Mutating an antibody Fv against an Snf2 family protein

The target is an Snf2 family protein from Tetragenococcus muriaticus.

Target sequence: MLSFQVSKGTDGFDLSIHYDFDKVYQYYGWALFSGQIVELSAEQMDIYLTMKQLLKRLEKPVITYPQAELSVLFKQVLPLLEKIGEVQVDQQVYQYISNEPLFLRFYLKNVKE

Starting Fv, numbered sequentially along each chain: VH: QVQLVQSGAEVKKPGESVKVSCKASGYTYTNYFMHWVRQAPGQGLEWMGWIHFGTGNTQYNEKFKGRVTITADKSTSTAYMELSSLRSEDTAVYYCARLGLKGAYWGQGTTVTVSS VL: DIQMTQSPSSLSASVGDRVTITCKASQNIDYRLAWYQQKPGKAPKLLISSATTLQSGVPSRFSGSGSGTDFTLTISSLQPEDFATYFCQQLLYSSYTFGQGTKVEIK

Predicted complex (target, then binder):
């Protein structure tokens, strides 16, 4: 299972992946992880490949979220990542977490499955 | 099957340090977060911190800042929690745990007694 | 830190009674709450994950409800083996905090 961490960076909040799959066999729905085969559902594979393509497009080792997008990170992104790994958030990030729900219209527009 | 096996009970004096070990077994992955939680006699559970085995990254409860050190040896799948400058209030059962939204695995607990 | 406040701190009930225990979070944690049962000398046992999901091997008389800040654990018909302390735990990704516990005693 993968591991993800959210930390406070200089320009926002950094989402990082700590340990990645060694190899992914999309046709079979398999990934090689620490010398063992891990089976991924179609949903898990889609989440993983989408994340990896984003990291490649950004040409950065982390995905940085501005404070204005912190609700999107917590409400939409992290729940998806929990389907393929464990997520931890640095204690100091809590100071910026809002209790306000996302705008319903915005939330519905961005929710997948 | 995941199992977390902790080191045995400790008796300490105020001002000393204690180091508790937690060996994980029954594994498919070695890369995960390990939490430490303690429970004083007759009291609730208190989260102390976590470590990520693969990176060595840690986060600590501010209450223990400067007194707790969590480390890991990924080659042996063993995490360690060291609490320094012990006080009688540190008398508790100390647990290691894998805590997640979908499930939890707890060690058997390690009793640490601090008495003068 | 997210404070978790349980009510009541203790209760006495008879076998067969319906028991409810509440947990209130100091901020919105969505569904990220677990319920544990703990008996003396034992590590906590997970009963309910994600506020409502009953764990394998846990009797169906246990159920969880709520979201956001207000959560409830219900035991529909208390059994002698349910004498224990119950804890909620928030899992909003970090600084996992626990409720102070609710001790359930059999009359």
């Amino acid at each position: 299972m993968l591991s993800f961490q959210v930390s406070k960076g200089t320009d926002g909040f950094d989402l990082s992946i700590h340990y990645d799959f060694d190899k992914v066999y999309q046709y079979y729905g398999w990934a090689l992880f620490s010398g063992q085969i891990v089976e991924l559902s179609a949903e898990q594979m889609d989440i993983y490949l989408t994340m990896k393509q984003l990291l490649k497009r950004l040409e950065k080792p982390v995905i940085t979220y501005p404070q204005a997008e912190l609700s999107v990170l917590f409400k939409q992104v992290l729940p998806l990542l929990e389907k393929i790994g464990e997520v931890q958030v640095d204690q100091q990030v809590y100071q910026y977490i809002s209790n306000e729900p996302l705008f319903l219209r915005f939330y519905l527009k961005n929710v997948k499955e | 099957q995941v199992q977390l096996v902790q080191s045995g009970a400790e008796v300490k004096k105020p001002g000393e340090s204690v180091k508790v070990s937690c060996k994980a077994s029954g594994y498919t992955y070695t890369n995960y977060f390990m939490h430490w939680v303690r429970q004083a006699p007759g009291q609730g559970l208190e989260w102390m911190g976590w470590i990520h085995f693969g990176t060595g990254n840690t986060q600590y409860n501010e209450k223990f800042k400067g007194r707790v050190t969590i480390t890991a040896d990924k080659s042996t799948s063993t995490a360690y929690m060291e609490l320094s400058s012990l006080r009688s209030e540190d008398t508790a059962v100390y647990y290691c745990a894998r805590l997640g939204l979908k499930g939890a695995y707890w060690g058997q607990g390690t009793t640490v007694t601090v008495s003068s | 830190d997210i404070q978790m406040t349980q009510s009541p701190s203790s209760l006495s009930a008879s076998v067969g009674d319906r028991v409810t225990i509440t947990c209130k979070a100091s901020q919105n944690i969505d569904y990220r709450l677990a319920w544990y049962q703990q008996k003396p000398g034992k590590a906590p046992k997970l009963l309910i994950s994600s506020a409502t999901t009953l764990q394998s091997g846990v009797p169906s008389r246990f159920s969880g409800s709520g979201s956001g800040t207000d959560f409830t654990l219900t035991i529909s018909s208390l059994q002698p083996e349910d004498f224990a302390t119950y804890f909620c735990q928030q899992l909003l990704y970090s600084s996992y905090t626990f409720g102070q516990g609710t001790k359930v005693e059999i009359k």

None of these binders has been made or tested, so every structure and binding effect is a prediction.

The first design mutates CDR-L3 with VL Y93→F and VL S95→N. The starting Fv has no reliable placement on the target, so the old contacts are unknown. The pair is predicted to be highly advantageous. VL F93 nestles among target F74, V89, V93, Y94 and I97, while VL N95 rests on target Q91. Losing a hydroxyl plausibly suits that hydrophobic patch, though either mutation could contribute. This design becomes the reference, the best so far, on which new designs are built and judged.

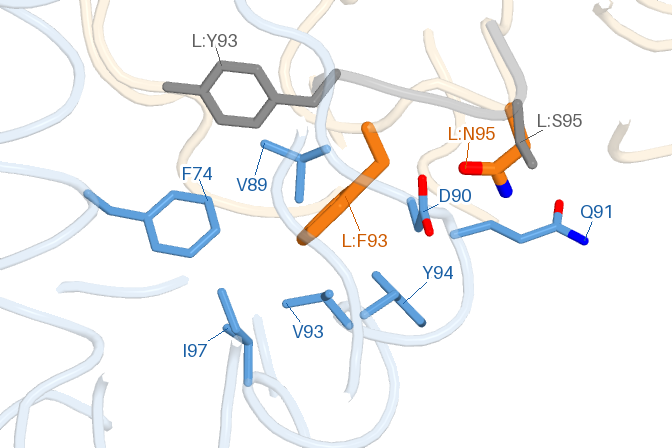
VL Y93→F and VL S95→N near target F74, Q91 and Y94, with old side chains gray, new ones orange and target residues blue. Dashes in these pictures mark polar contacts in a single prediction; the text follows the consensus of the predictions, so the two can differ.

Next come VH H52→Y in CDR-H2, where histidine lies against target H18 and Y19, and VL F93→D at the hydrophobic patch. The design ranks far lower, with no dependable binding geometry, and is dropped. Burying a carboxylate among nonpolar groups is probably costly, although the larger VH ring may also interfere.

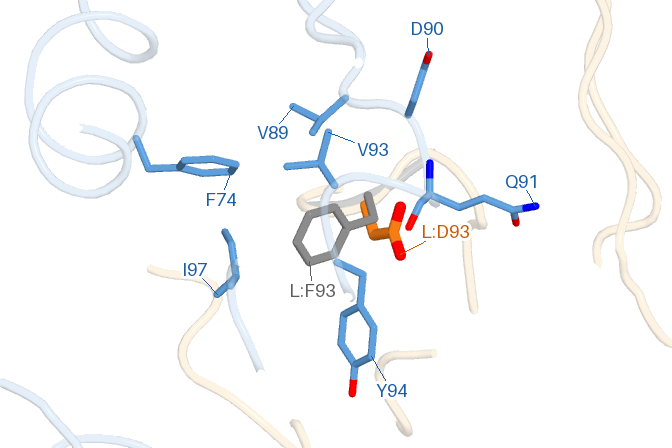
VL F93→D laid onto the reference pose, near target F74, V89 and I97.

In CDR-H1, VH F33 touches target Q5 and Q88. VH F33→Y is combined with VL F93→Q at the patch and VL N95→T beside target Q91. A much weaker binder is expected, and the reference stands. No convincing complex emerges. Polar glutamine may replace the phenyl ring poorly, but its effect cannot be separated from the others.

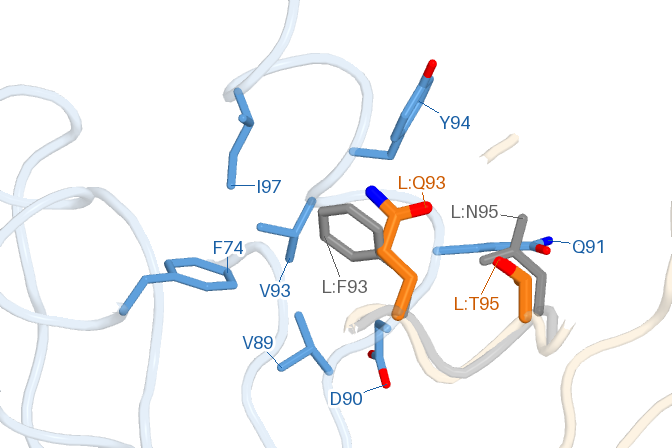
VL F93→Q and VL N95→T overlaid on the reference pose, beside target V89, Q91 and Y94.

Another design joins VH G54→K in CDR-H2, VL R32→E in CDR-L1 and VL Y96→F in CDR-L3. The glycine backbone hydrogen-bonds to target Y19, the arginine forms a salt bridge with target E82, and the tyrosine grazes target Q88. The set is predicted to be severely damaging and is discarded. Placement becomes uncertain, perhaps partly because the new glutamate would repel target E82.

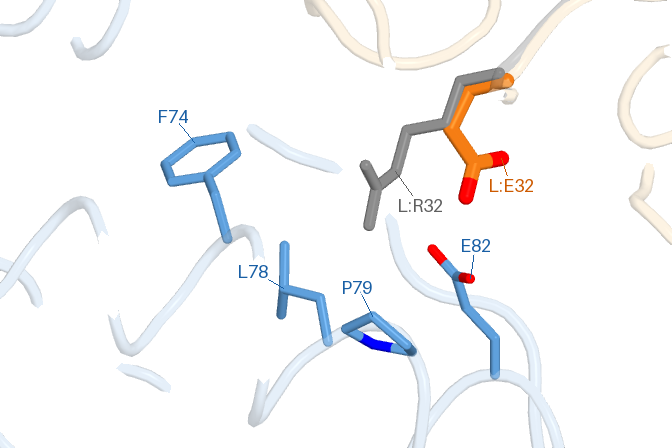
VL R32→E on the reference pose, near target L78, P79 and E82.

VL Q27→I replaces a CDR-L1 glutamine that lies against target Y94 and hydrogen-bonds to it. This design ranks higher and becomes the reference. The isoleucine finds no consistent partner, and packing is lost between VH F33 and target Q5 and between VH W50 and target Q88. The contacts do not explain the gain.

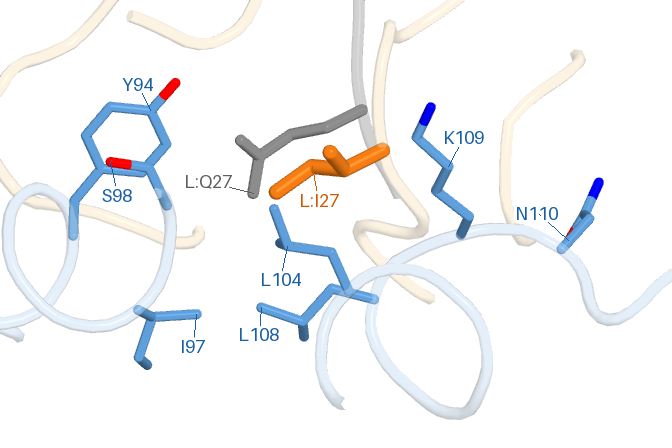
VL Q27→I with target Y94, I97 and S98.

VL N28→Y, VL R32→W and VL Y96→S alter residues that respectively touch target Y107, pair with target E82 and brush target Q88. Predicted binding is far weaker, so none is kept. The Fv has no trustworthy pose. Two bulky rings in CDR-L1 may be hard to accommodate, and tryptophan cannot preserve the salt bridge.

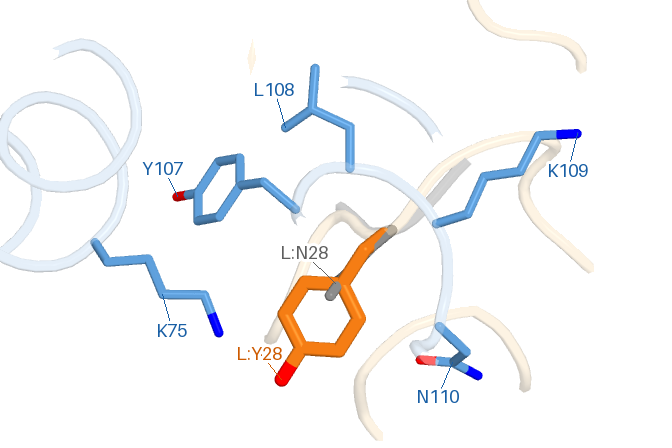
VL N28→Y superimposed on the reference pose, near target K75 and Y107.

VH F33→Y now appears alone, adding a hydroxyl to a ring that contacts target S3, H18 and Q88. It ranks much lower and is not retained. Of those partners, tyrosine keeps only Q88. VL Y96 gains a hydrogen bond to target Q88, but the backbones of VH N31 and VL D1 lose theirs to target S3 and Y94. In these surroundings, the hydroxyl seems to unseat the ring.

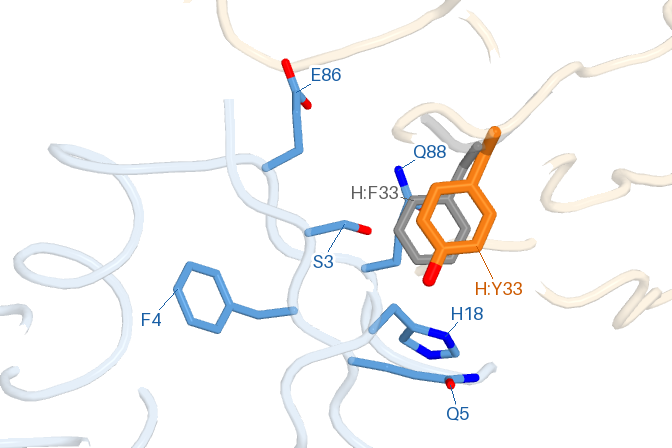
VH F33→Y beside target S3, H18 and Q88.

VL S94→I changes a CDR-L3 serine that sits against target Q88 and hydrogen-bonds to the backbone of target V89 through both its backbone and its side chain. The mutation is predicted to be very damaging, leaving the reference in place. No reliable pose remains. Isoleucine lacks the hydroxyl, and its branched bulk probably hinders the close approach of the two backbones.

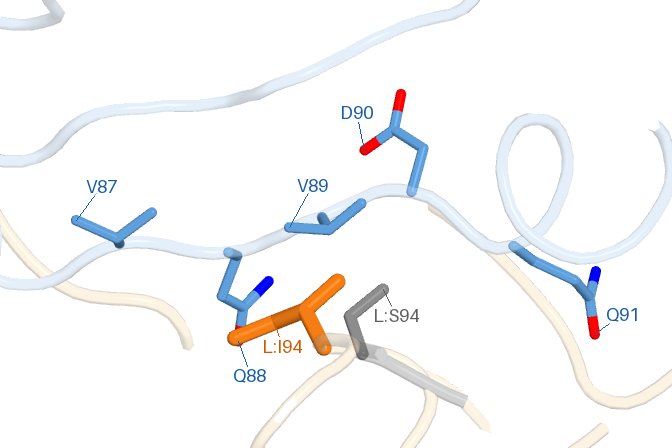
VL S94→I laid onto the reference pose, alongside target Q88 and V89.

The next design combines VH F33→Y with VH G100→T in CDR-H3 and VL Y96→R. The phenylalanine contacts target S3, H18 and Q88, while the glycine and tyrosine only skim target E86 and Q88, respectively. A stronger binder is expected, and all three mutations enter the reference.

VL R96 forms a salt bridge with target E86 and hydrogen-bonds to target Q88, and VH T100 leans on target E86. VH Y33 touches target S3, H18, E86 and Q88 and hydrogen-bonds to that histidine, which VH W50 and VH N57 also engage. Some hydrogen bonds elsewhere disappear. Since VH F33→Y ranks much lower alone, its companions probably create a setting that accommodates it.

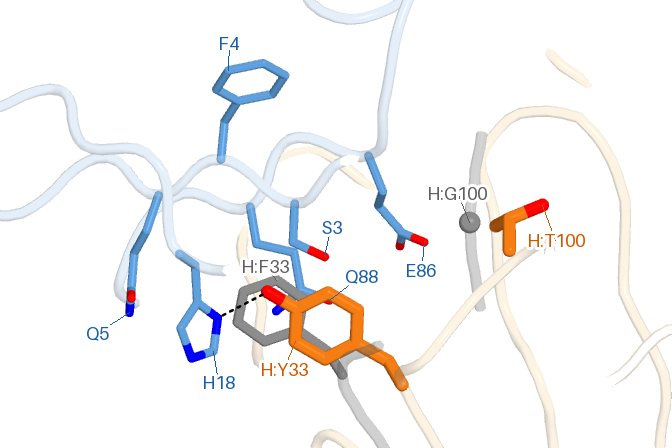
VH F33→Y and VH G100→T near target H18, E86 and Q88.

Two reversions, VH Y33→F and VL I27→Q, accompany VL F93→I. In the reference, VH Y33 hydrogen-bonds to target H18, VL I27 now reaches target Y94, I97, S98 and F103, and VL F93 covers the hydrophobic patch. The design ranks far lower and is set aside. Both new VL residues touch only target Y94, and target H18 loses its bonds to VH positions 33, 55 and 57. New contacts with target F33 and Q36 apparently cannot compensate.

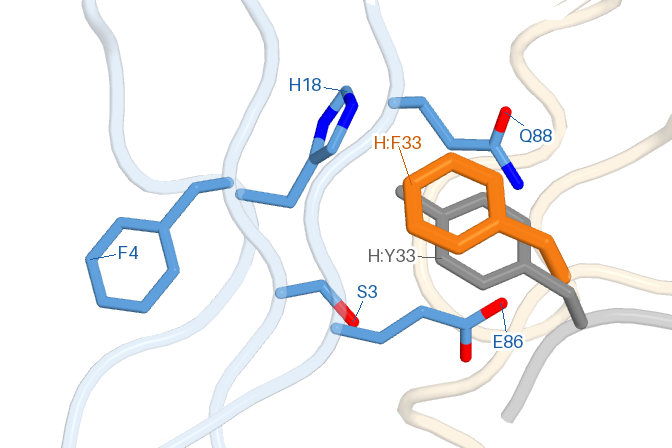
VH Y33→F with target S3, H18, E86 and Q88.

Within CDR-L1, VL I27→L, VL N28→M and VL Y31→W come together. The isoleucine lies by target Y94, I97, S98 and F103, the asparagine hydrogen-bonds to the target backbone at L102 and F103, and the tyrosine hydrogen-bonds to target E82. This is expected to be a weaker binder, so the reference holds. Leucine keeps target Y94 and I97, methionine just reaches target K75, and tryptophan rests on target P79. Trading hydrogen bonds for sparse packing may outweigh the contacts gained in VH.

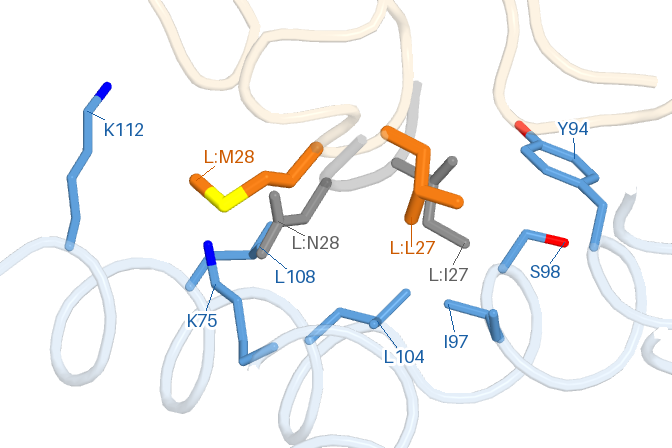
VL I27→L and VL N28→M near target K75, Y94 and I97.

VL R32→Y replaces the arginine paired with target E82, while VL F93→Y restores the starting residue beside target V89, V93, Y94 and I97. Together they are predicted to be strongly damaging and are not adopted. As with the starting Fv, the pose is unresolved. An unwelcome hydroxyl in the patch would fit both cases, though the lost charge may matter too.

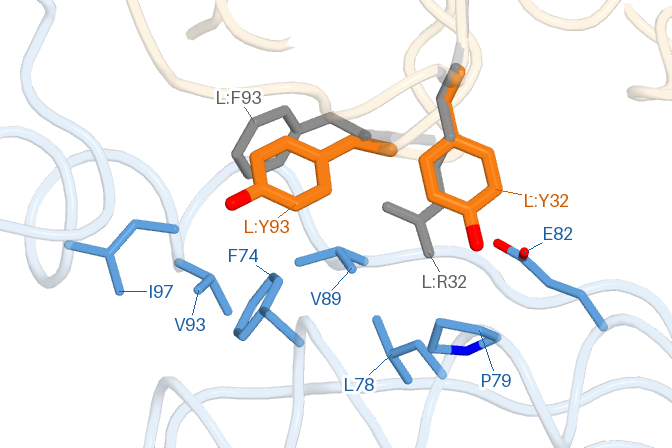
VL F93→Y and VL R32→Y overlaid on the reference pose, near target E82, V89 and I97.

VL F93→W alone enlarges the ring facing those same hydrophobic residues. It ranks much lower, and phenylalanine stays. The Fv can no longer be placed with confidence. Tryptophan is also aromatic and largely nonpolar, so the patch appears to select for size and shape as well.

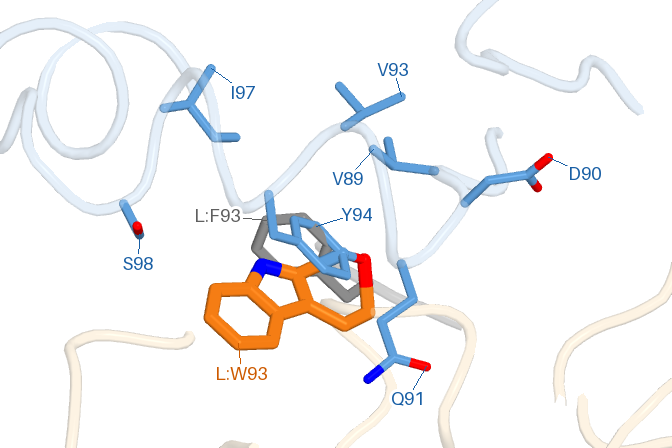
VL F93→W among target V89, V93, Y94 and I97.

VL R96→T shortens and neutralizes the side chain that engages target E86 and Q88. The expected result is a far weaker binder, and arginine is retained. Threonine makes no lasting contact, the Fv shifts, and VH Y33 loses target S3 and H18. This single mutation suggests that the arginine also helps hold VH in position.

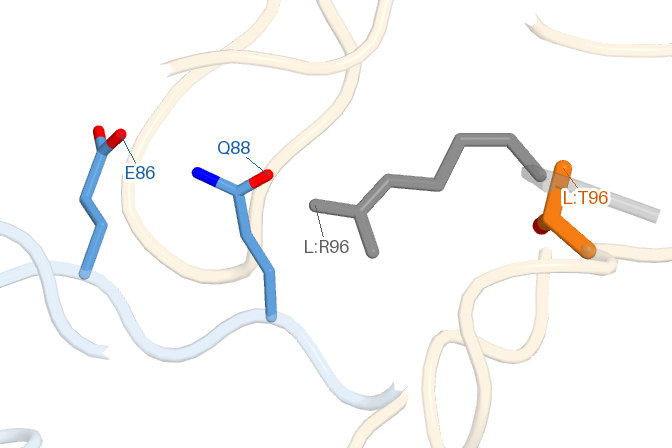
VL R96→T beside target E86 and Q88.

VH Y29→V and VH N31→K in CDR-H1 are tried with VL Y31→N. VH Y29 has no regular target partner, VH N31 lightly touches target M1 and E86, and VL Y31 hydrogen-bonds to target E82. The combination ranks far lower, gives no clear pose and is abandoned. The shorter VL side chain may fail to reach target E82, or the VH mutations may disturb their loop.

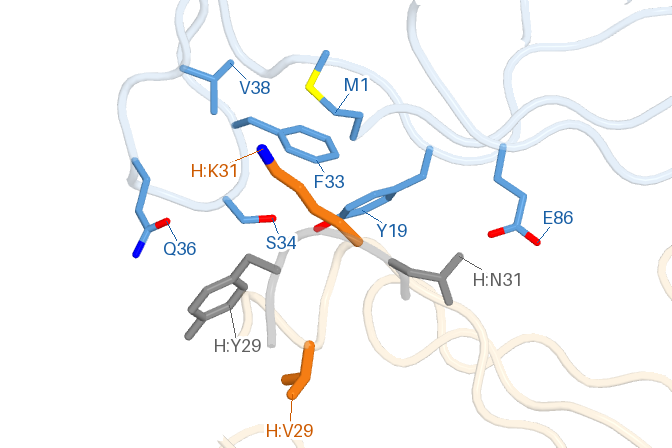
VH N31→K and VH Y29→V on the reference pose, near target M1, F33 and E86.

VH Y32→A removes a CDR-H1 side chain that lies against target Y19 and F33 and hydrogen-bonds to target S34. It is predicted to be tolerated, ranking about level with the reference, which is unchanged. Alanine has no steady partner, and VL R96 loses its hydrogen bond to target Q88. A new salt bridge between VH R98 and target E86 may compensate, or the ring may simply contribute little.

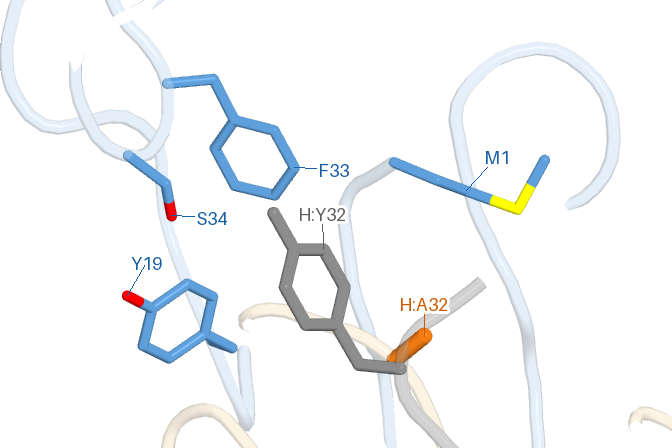
VH Y32→A with target Y19, F33 and S34.

VL N95→S and VL R96→Y restore starting residues where asparagine touches target Q91 and arginine engages target E86 and Q88. A much weaker binder is expected, and neither is kept. Serine meets target Y94, but tyrosine finds no stable contact, the pose moves, and VH loses interactions with target S3 and H18. The resemblance to VL R96→T points to the missing arginine as the likely cause.

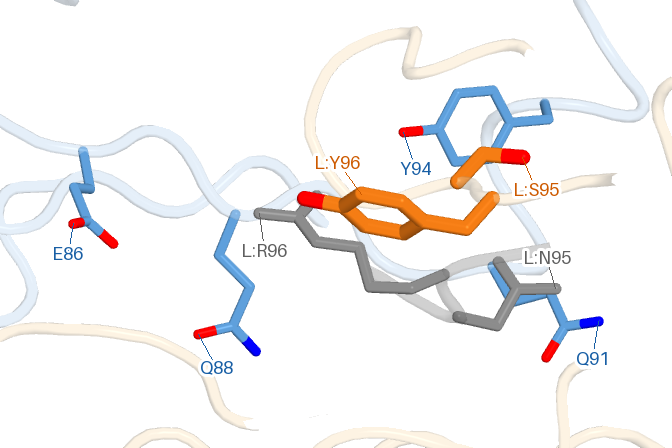
VL R96→Y and VL N95→S near target E86, Q88, Q91 and Y94.

VL N28→T changes the asparagine that lies on target F103 and hydrogen-bonds to the target backbone at L102 and F103. The design ranks about the same, so the reference stays. Threonine keeps the packing without the hydrogen bonds. In the framework, VL D70 loses a salt bridge to target R105, while VL K24 escapes a like-charge encounter with it, and these effects may roughly cancel.

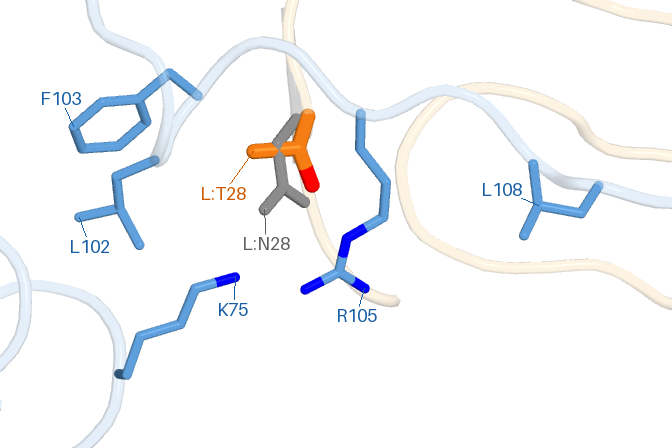
VL N28→T beside target L102, F103 and R105.

The best design overall carries VH F33→Y, VH G100→T, VL Q27→I, VL Y93→F, VL S95→N and VL Y96→R. It ranks far higher than the starting Fv and has a confidently predicted interface.

Final sequence: VH: QVQLVQSGAEVKKPGESVKVSCKASGYTYTNYYMHWVRQAPGQGLEWMGWIHFGTGNTQYNEKFKGRVTITADKSTSTAYMELSSLRSEDTAVYYCARLTLKGAYWGQGTTVTVSS VL: DIQMTQSPSSLSASVGDRVTITCKASINIDYRLAWYQQKPGKAPKLLISSATTLQSGVPSRFSGSGSGTDFTLTISSLQPEDFATYFCQQLLFSNRTFGQGTKVEIK

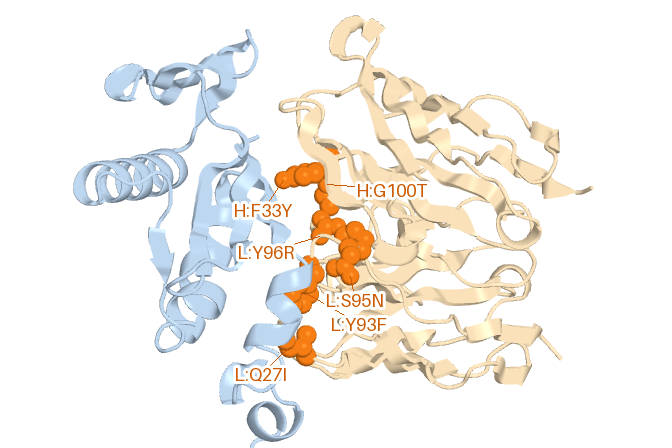
The whole final complex, with the target pale blue, the binder pale orange and side chains that differ from the start as orange spheres.

The predictions favor an interface anchored by CDR-L3. Phenylalanine at VL 93 fits against target V89, V93, Y94 and I97, a small serine at VL 94 accompanies backbone pairing with target V89, and arginine at VL 96 reaches target E86 and Q88. Single mutations support each of these choices.

Other preferences are less certain because they come from combined mutations. These include VL Y31 and VL R32 as a hydrogen-bond donor and a positive charge for target E82, and VL N95 beside target Q91. Tyrosine at VH 33 is favored against target H18 only in the company of VH T100 and VL R96. Elsewhere, isoleucine is preferred to glutamine at VL 27, while VH 32 tolerates alanine and VL 28 tolerates threonine.

Above all, the predictions argue against a larger or more polar residue at VL 93, branched bulk at VL 94, and removing the positive charges that face target E86 and, less certainly, target E82.